# Nanobody designs against A1AO H+ ATPase subunit F

The target is A1AO H+ ATPase subunit F from Thermoplasmatales: MNNICVIGERELITGFKLIGIGDAFEFKDKNDVLRIFNAKKYKYIFLSQSTERYFNENELNILKSSIDPLVIFVPMPGISEEESVFELAKRILGIDIGD

The starting binder is a nanobody, numbered sequentially along its chain: QVQLVESGGGLVQAGGSLRLSCAASGRTSSIYEVGWFRQAPGKERDIVAAIKWAGGGTYYADSVKGRFTISRDNAKNTVYLQMNSLKPEDTAVYYCNALVWNRARGRYENSWGQGTQVTVSS

Every structure and effect on binding described here comes from computation, not experiment.

## Trial 1

With Tyr32→Lys in CDR1 and Trp101→Phe and Tyr108→Phe in CDR3, predicted binding is much weaker. In the parent (the best design so far, here the starting one), Tyr32 lies against the target's Glu9 and Ser50, Trp101 covers its Met76–Ser80 loop, and Tyr108 meets its Gln49 and Ser50. The variant has no reliable placement. Losing aromatic surface may be costly, but the three swaps cannot be separated.

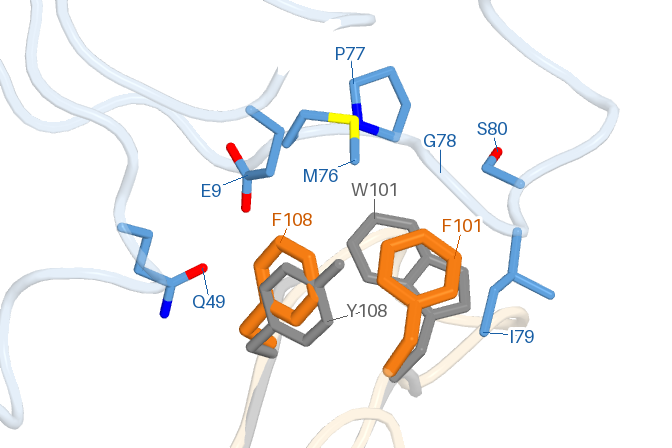
Tyr108→Phe and Trp101→Phe, overlaid on the parent's pose near target Gln49 and Met76–Ser80, with old side chains gray, new ones orange and target residues blue. Throughout, dashed lines are the polar contacts of just the one model drawn; only those that persist from model to model count as bonds in the text.

## Trial 2

The CDR1 swaps Tyr32→His, Val34→Gly and Gly35→Asp rank far worse. Histidine offers the target's Glu9 and Ser50 a smaller ring, while positions 34 and 35 only graze its Arg53 in the parent. No dependable pose emerges. Removing a side chain and adding a charge next door could disturb the nanobody's own packing.

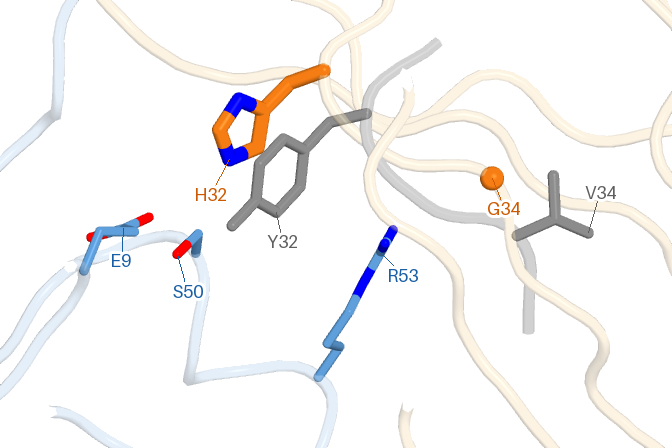
Tyr32→His and Val34→Gly with target Glu9, Ser50 and Arg53.

## Trial 3

Asn97→Gln and Arg107→Ile, both in CDR3, reduce predicted binding. The parent's Asn97 hydrogen-bonds to target Arg53, whereas Arg107 merely brushes target Gln49 and Pro75. Glutamine keeps the amide but extends it, possibly too far for that bond. The variant's pose is uncertain, and either swap could be responsible.

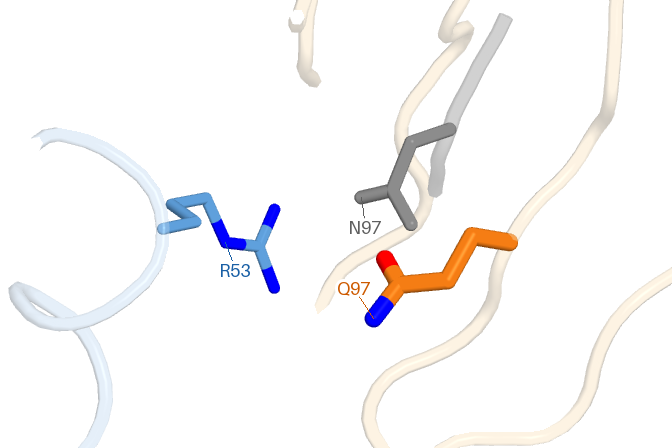
Asn97→Gln beside target Arg53.

## Trial 4

Tyr59→Leu in CDR2 is computed to be strongly unfavorable. The binder's tyrosine rests against target Tyr54, and with leucine the complex is no longer modelled with confidence. Because this swap stands alone, it suggests that a branched hydrophobic group cannot replace the flat, hydroxyl-bearing ring.

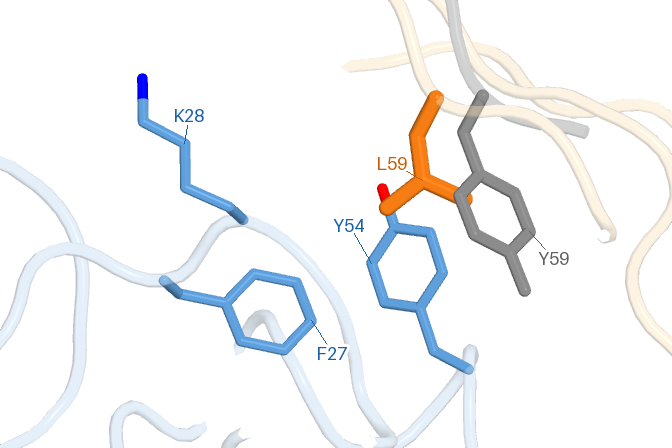
Tyr59→Leu near target Phe27, Lys28 and Tyr54.

## Trial 5

With Ala54→Val in CDR2 and Leu99→Phe and Arg103→Tyr in CDR3, computed binding goes up. Phe99 keeps leucine's contacts with target Ser50 and Arg53 and also reaches Gln49 and Met76. Tyr103 trades a salt bridge with target Glu81 for nonpolar contact with Ile79. Binder position 54 has no lasting contact before or after.

Elsewhere, the binder's Tyr32 gains target Met76, Trp101 exchanges Ser80 for Gly78, and Asn97 loses its backbone bond to Arg53. Broader aromatic packing plausibly outweighs the lost polar bonds, though no swap is isolated. This becomes the parent.

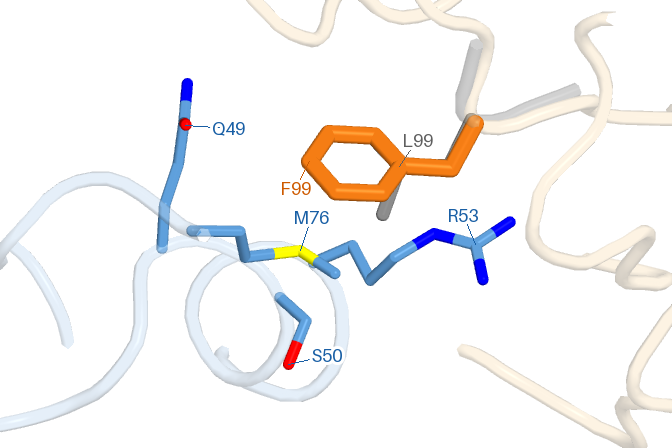
Leu99→Phe among target Gln49, Ser50, Arg53 and Met76.

## Trial 6

Trp53→Met in CDR2 with Tyr108→Trp in CDR3 improves predicted binding. Neither residue at binder position 53 engages the target steadily. Trp108 gives up tyrosine's backbone bond to target Gln49, keeps Met76, reaches Ile79 and hydrogen-bonds to the backbone of Pro77. An indole, combining a broad face with an NH donor, seems suited to this loop.

New hydrogen bonds also link binder Asp46 to target Asn56 and binder Asn110 to target Arg53. Both swaps are carried forward, with their separate contributions unknown.

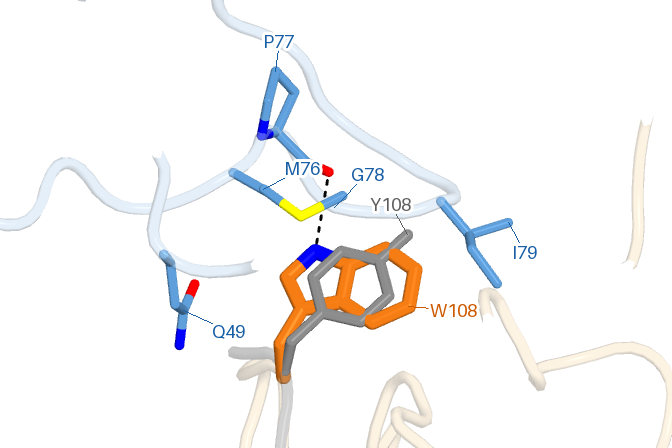
Tyr108→Trp beside target Gln49 and Met76–Ile79.

## Trial 7

Ser30→Ala and Gly35→Thr in CDR1, with Tyr59→Arg in CDR2, leave predicted binding far weaker. The parent's Ser30 and Gly35 only skim target Ile79 and Arg53 respectively, while Tyr59 sits against target Asp29 and Tyr54. Arginine could in principle pair with Asp29, but no trustworthy pose results. Losing the ring or crowding position 35 might each account for this.

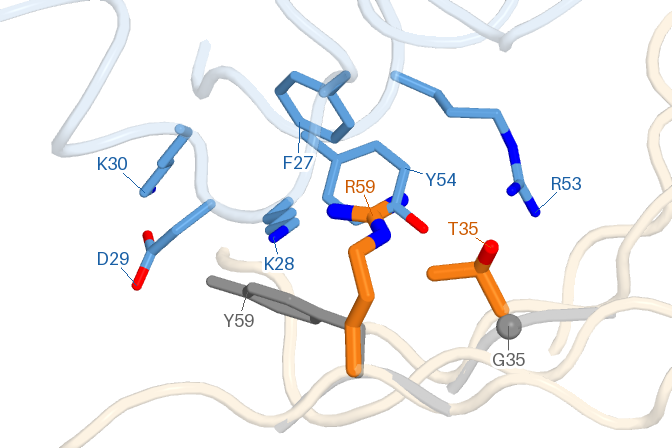
Tyr59→Arg and Gly35→Thr, overlaid on the parent's pose near target Asp29, Arg53 and Tyr54.

## Trial 8

Trp101→Tyr in CDR3 ranks worse. Tyrosine retains the contacts with target Gly78 and Ile79 and adds a hydrogen bond to Glu82. The binder's Trp108 gains a backbone bond to target Gln49, while Asn110 loses its bond to Arg53. The contacts give no clear explanation, although an exposed hydrogen bond may be worth less than tryptophan's larger surface.

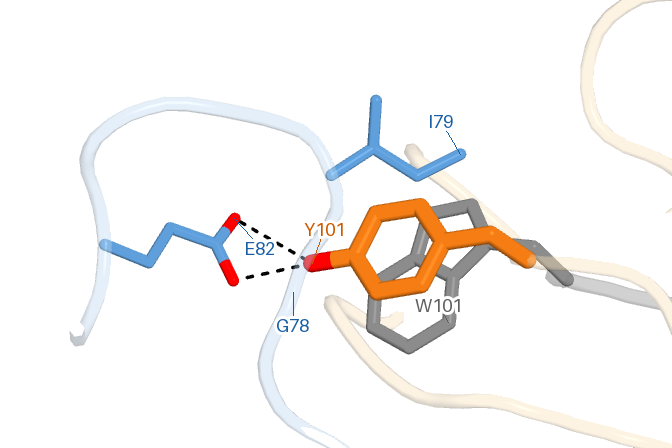
Trp101→Tyr with target Gly78, Ile79 and Glu82.

## Trial 9

Asn97→Ser in CDR3 is computed to be favorable. Serine preserves the hydrogen bond to target Arg53 and restores the one from its own backbone. Farther away, the binder's Ser29 forms a backbone-to-backbone bond with target Val85, Val54 also meets Val85, and Tyr103 reaches Ser80. The shorter polar side chain may let the partners settle differently. Ser97 enters the parent.

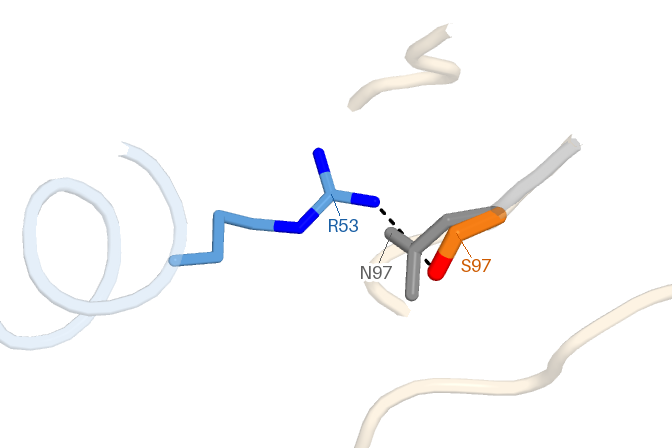
Asn97→Ser beside target Arg53, with the old binder overlaid on the new pose.

## Trial 10

With Glu33→Tyr in CDR1, computed binding goes down sharply. The glutamate forms a salt bridge with target Arg53 and both hydrogen-bonds to and lies against target Tyr54. Tyrosine is bulkier and uncharged, and the variant finds no convincing placement. The carboxylate appears to be a central anchor.

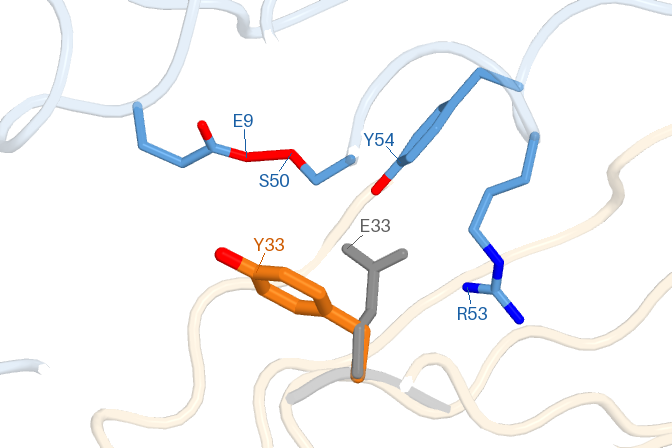
Glu33→Tyr, overlaid on the parent's pose near target Glu9, Ser50, Arg53 and Tyr54.

## Trial 11

Thr28→Ile and Tyr32→Phe in CDR1, together with Ser97→Asn in CDR3, make predicted binding stronger. Position 28 has no stable contact either way. Phe32 leaves target Ser50, keeps Met76 and gains Ala89 and Leu93, a nonpolar setting that probably suits a ring without a hydroxyl. Asn97 still bonds to target Arg53, though no longer through its backbone.

The binder's Lys52 now meets target Leu93, and Val54 exchanges Val85 for Lys90. Ser29 loses its bond to target Val85, and Trp108 loses Ile79. All three swaps are kept. Since serine was favored on its own, the gain need not come from restoring asparagine.

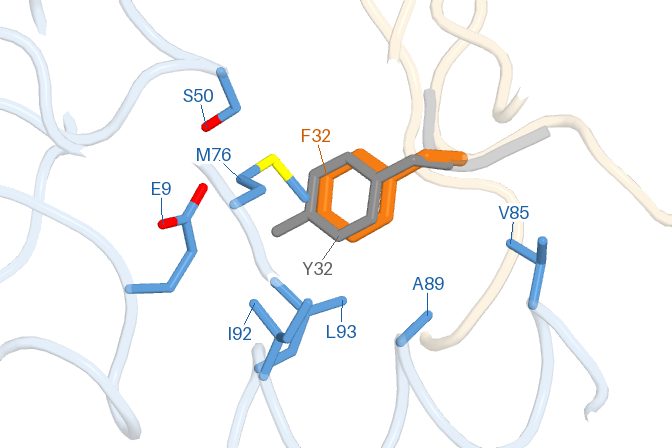
Tyr32→Phe with target Ser50, Met76, Ala89 and Leu93.

## Trial 12

Phe32→Lys in CDR1 and Val54→Arg in CDR2 greatly reduce predicted binding. Phe32 had contacted target Met76, Ala89 and Leu93, and Val54 had contacted Phe86, Ala89 and Lys90. Neither replacement holds on to the target. The binder's Lys52 also loses Leu93, and Trp101 and Tyr103 lose interactions with Ile79, although Trp108 gains Ile79 and a bond to Gln49. Positive charges seem poorly matched to a largely hydrophobic helix face that already carries a lysine.

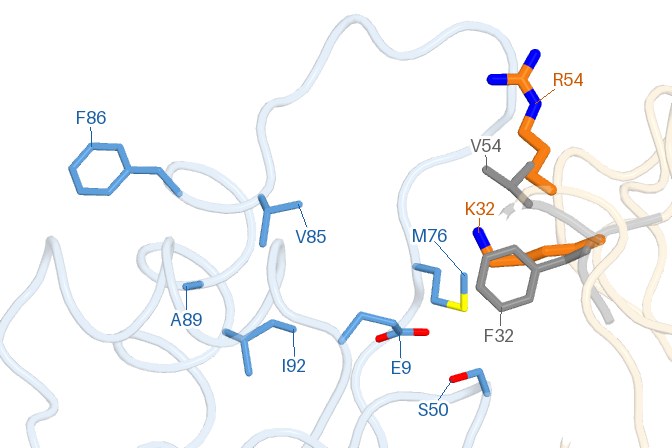
Phe32→Lys and Val54→Arg near target Met76, Phe86 and Ala89.

## Trial 13

The CDR1 pair Ile31→Phe and Glu33→Pro ranks much worse. Ile31 has only glancing contact with target Val85, whereas Glu33 holds target Arg53 and Tyr54. Proline removes the charge and constrains the backbone, and the pose becomes unreliable. This agrees with trial 10, though Phe31 may contribute.

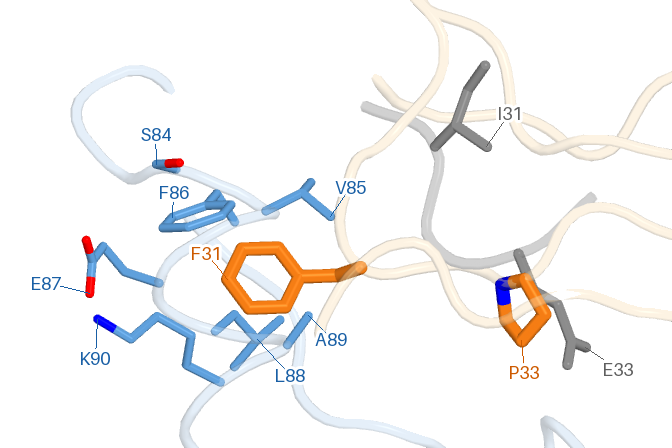
Ile31→Phe and Glu33→Pro, overlaid on the parent's pose, with target Ser84–Lys90.

## Trial 14

Ser30→Arg in CDR1, with Gly55→Glu and Tyr59→Pro in CDR2, is computed to be highly unfavorable. Position 30 goes from grazing target Val85 to lying against Ile79, Glu55 loses glycine's faint contact with Ile95, and Pro59 abandons Asp29 and Tyr54.

The binder shifts: Phe32 loses target Ala89 and Leu93, and Asp46 loses its bond to Asn56. New contacts from binder Asn97 and Trp108 apparently do not compensate. Removing Tyr59 is a plausible cause, but it is not isolated here.

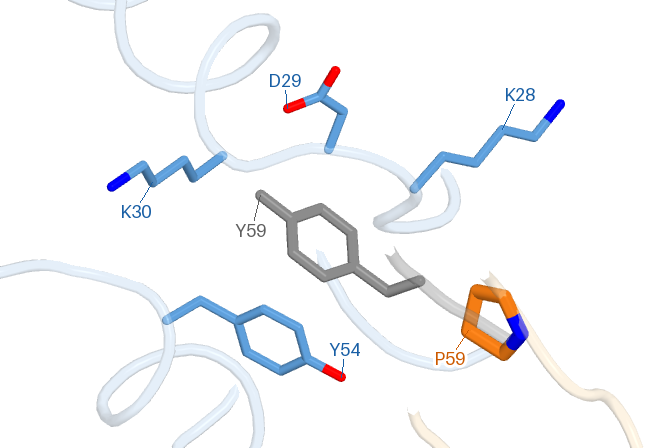
Tyr59→Pro near target Lys28–Lys30 and Tyr54.

## Trial 15

With Val54→Pro and Tyr59→Phe in CDR2 and Phe99→Trp in CDR3, predicted binding is far weaker. Pro54 keeps target Phe86 and Ala89 but exchanges Lys90 for Val85. Phe59 retains target Tyr54 and loses Asp29, while Trp99 loses Ser50.

The binder's Ser29 and Phe32 gain target Val85, but Glu33 loses packing with Tyr54, Asp46 its bond to Asn56, and Trp108 its contact with Gln49. These modest changes do not fully explain so large a drop, though they hint that Tyr59's hydroxyl matters.

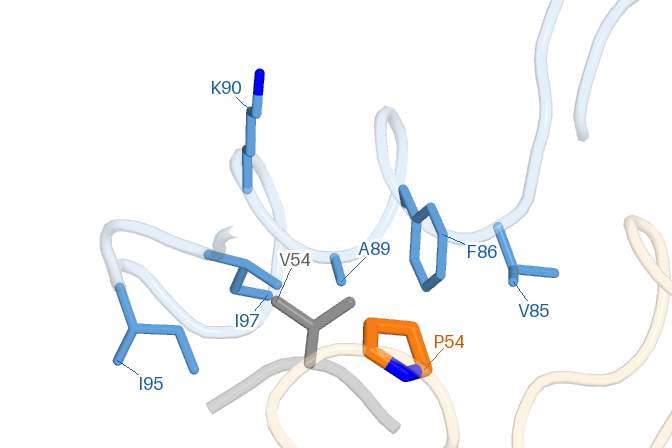
Val54→Pro beside target Val85, Phe86, Ala89 and Lys90.

## Trial 16

For Ile31→Tyr in CDR1, Lys52→Trp in CDR2 and Tyr103→Trp in CDR3, computed binding goes down steeply. In the parent, Ile31 brushes target Val85 and Lys52 rests on Leu93. Tyr103 lies along target Ile79–Glu81 and hydrogen-bonds to the backbone of Glu83. The variant cannot be placed with confidence. Three larger side chains may overcrowd the interface, and tryptophan lacks tyrosine's hydroxyl.

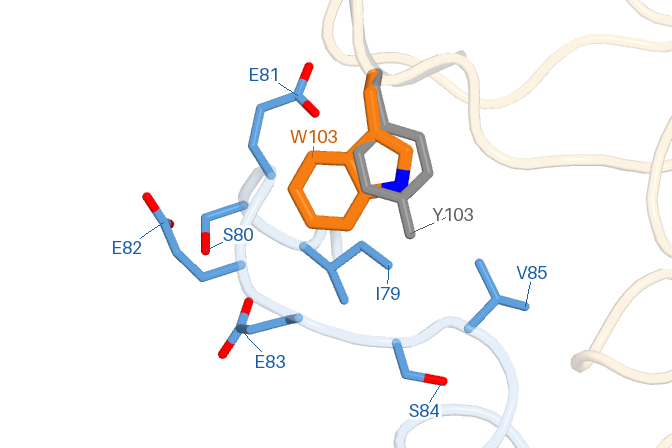
Tyr103→Trp, overlaid on the parent's pose along target Ile79–Val85.

## Trial 17

Gly35→Asp in CDR1 ranks far worse. Glycine makes only marginal contact with target Arg53, and although aspartate is complementary in charge, no credible pose forms. There may be no room for a side chain here, which would also fit trials 2 and 7.

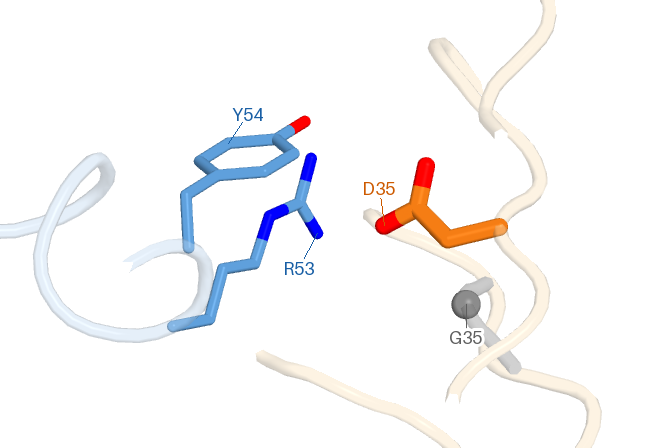
Gly35→Asp near target Arg53 and Tyr54.

## The final design

The best design comes from trial 11: QVQLVESGGGLVQAGGSLRLSCAASGRISSIFEVGWFRQAPGKERDIVAAIKMVGGGTYYADSVKGRFTISRDNAKNTVYLQMNSLKPEDTAVYYCNAFVWNYARGRWENSWGQGTQVTVSS

It carries Thr28→Ile, Tyr32→Phe, Trp53→Met, Ala54→Val, Leu99→Phe, Arg103→Tyr and Tyr108→Trp. It ranks far better than the start, and its interface is predicted with confidence.

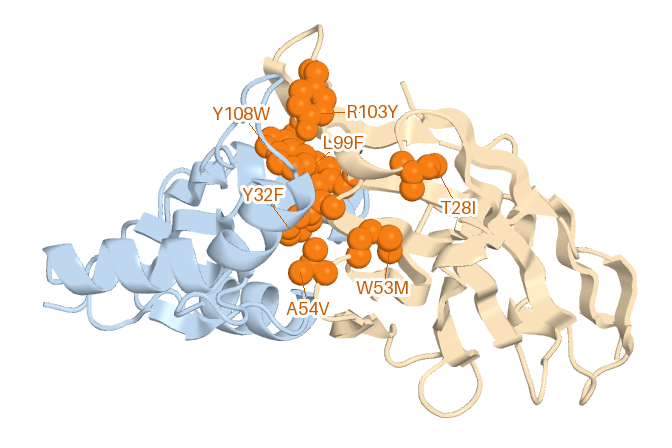
The final complex, with the target pale blue, the binder pale orange and side chains that differ from the start as orange spheres.

## What the predictions favor

At the target's Arg53 and Tyr54, the predictions favor an acidic anchor, Glu33, with tyrosine at binder position 59 and glycine at 35. Single swaps at each of these positions are strongly unfavorable. Position 97 suits a short hydrogen-bonding side chain, serine or asparagine. Phe99, Asn110 and the framework residues Phe37 and Ile47 complete this patch.

Along the target's Met76–Glu83 loop, they favor aromatics that also hydrogen-bond to the backbone: Trp101, Tyr103 and Trp108. On its Phe86–Leu93 helix face, they favor nonpolar contact from Phe32 and Val54. Of these choices, only Trp101 is tested by a lone swap.

The predictions argue against replacing Glu33 or Tyr59, filling position 35, shrinking Trp101, or presenting positive charges to the hydrophobic helix face. An added hydrogen bond or a nearby opposite charge does not by itself improve predicted binding to this target.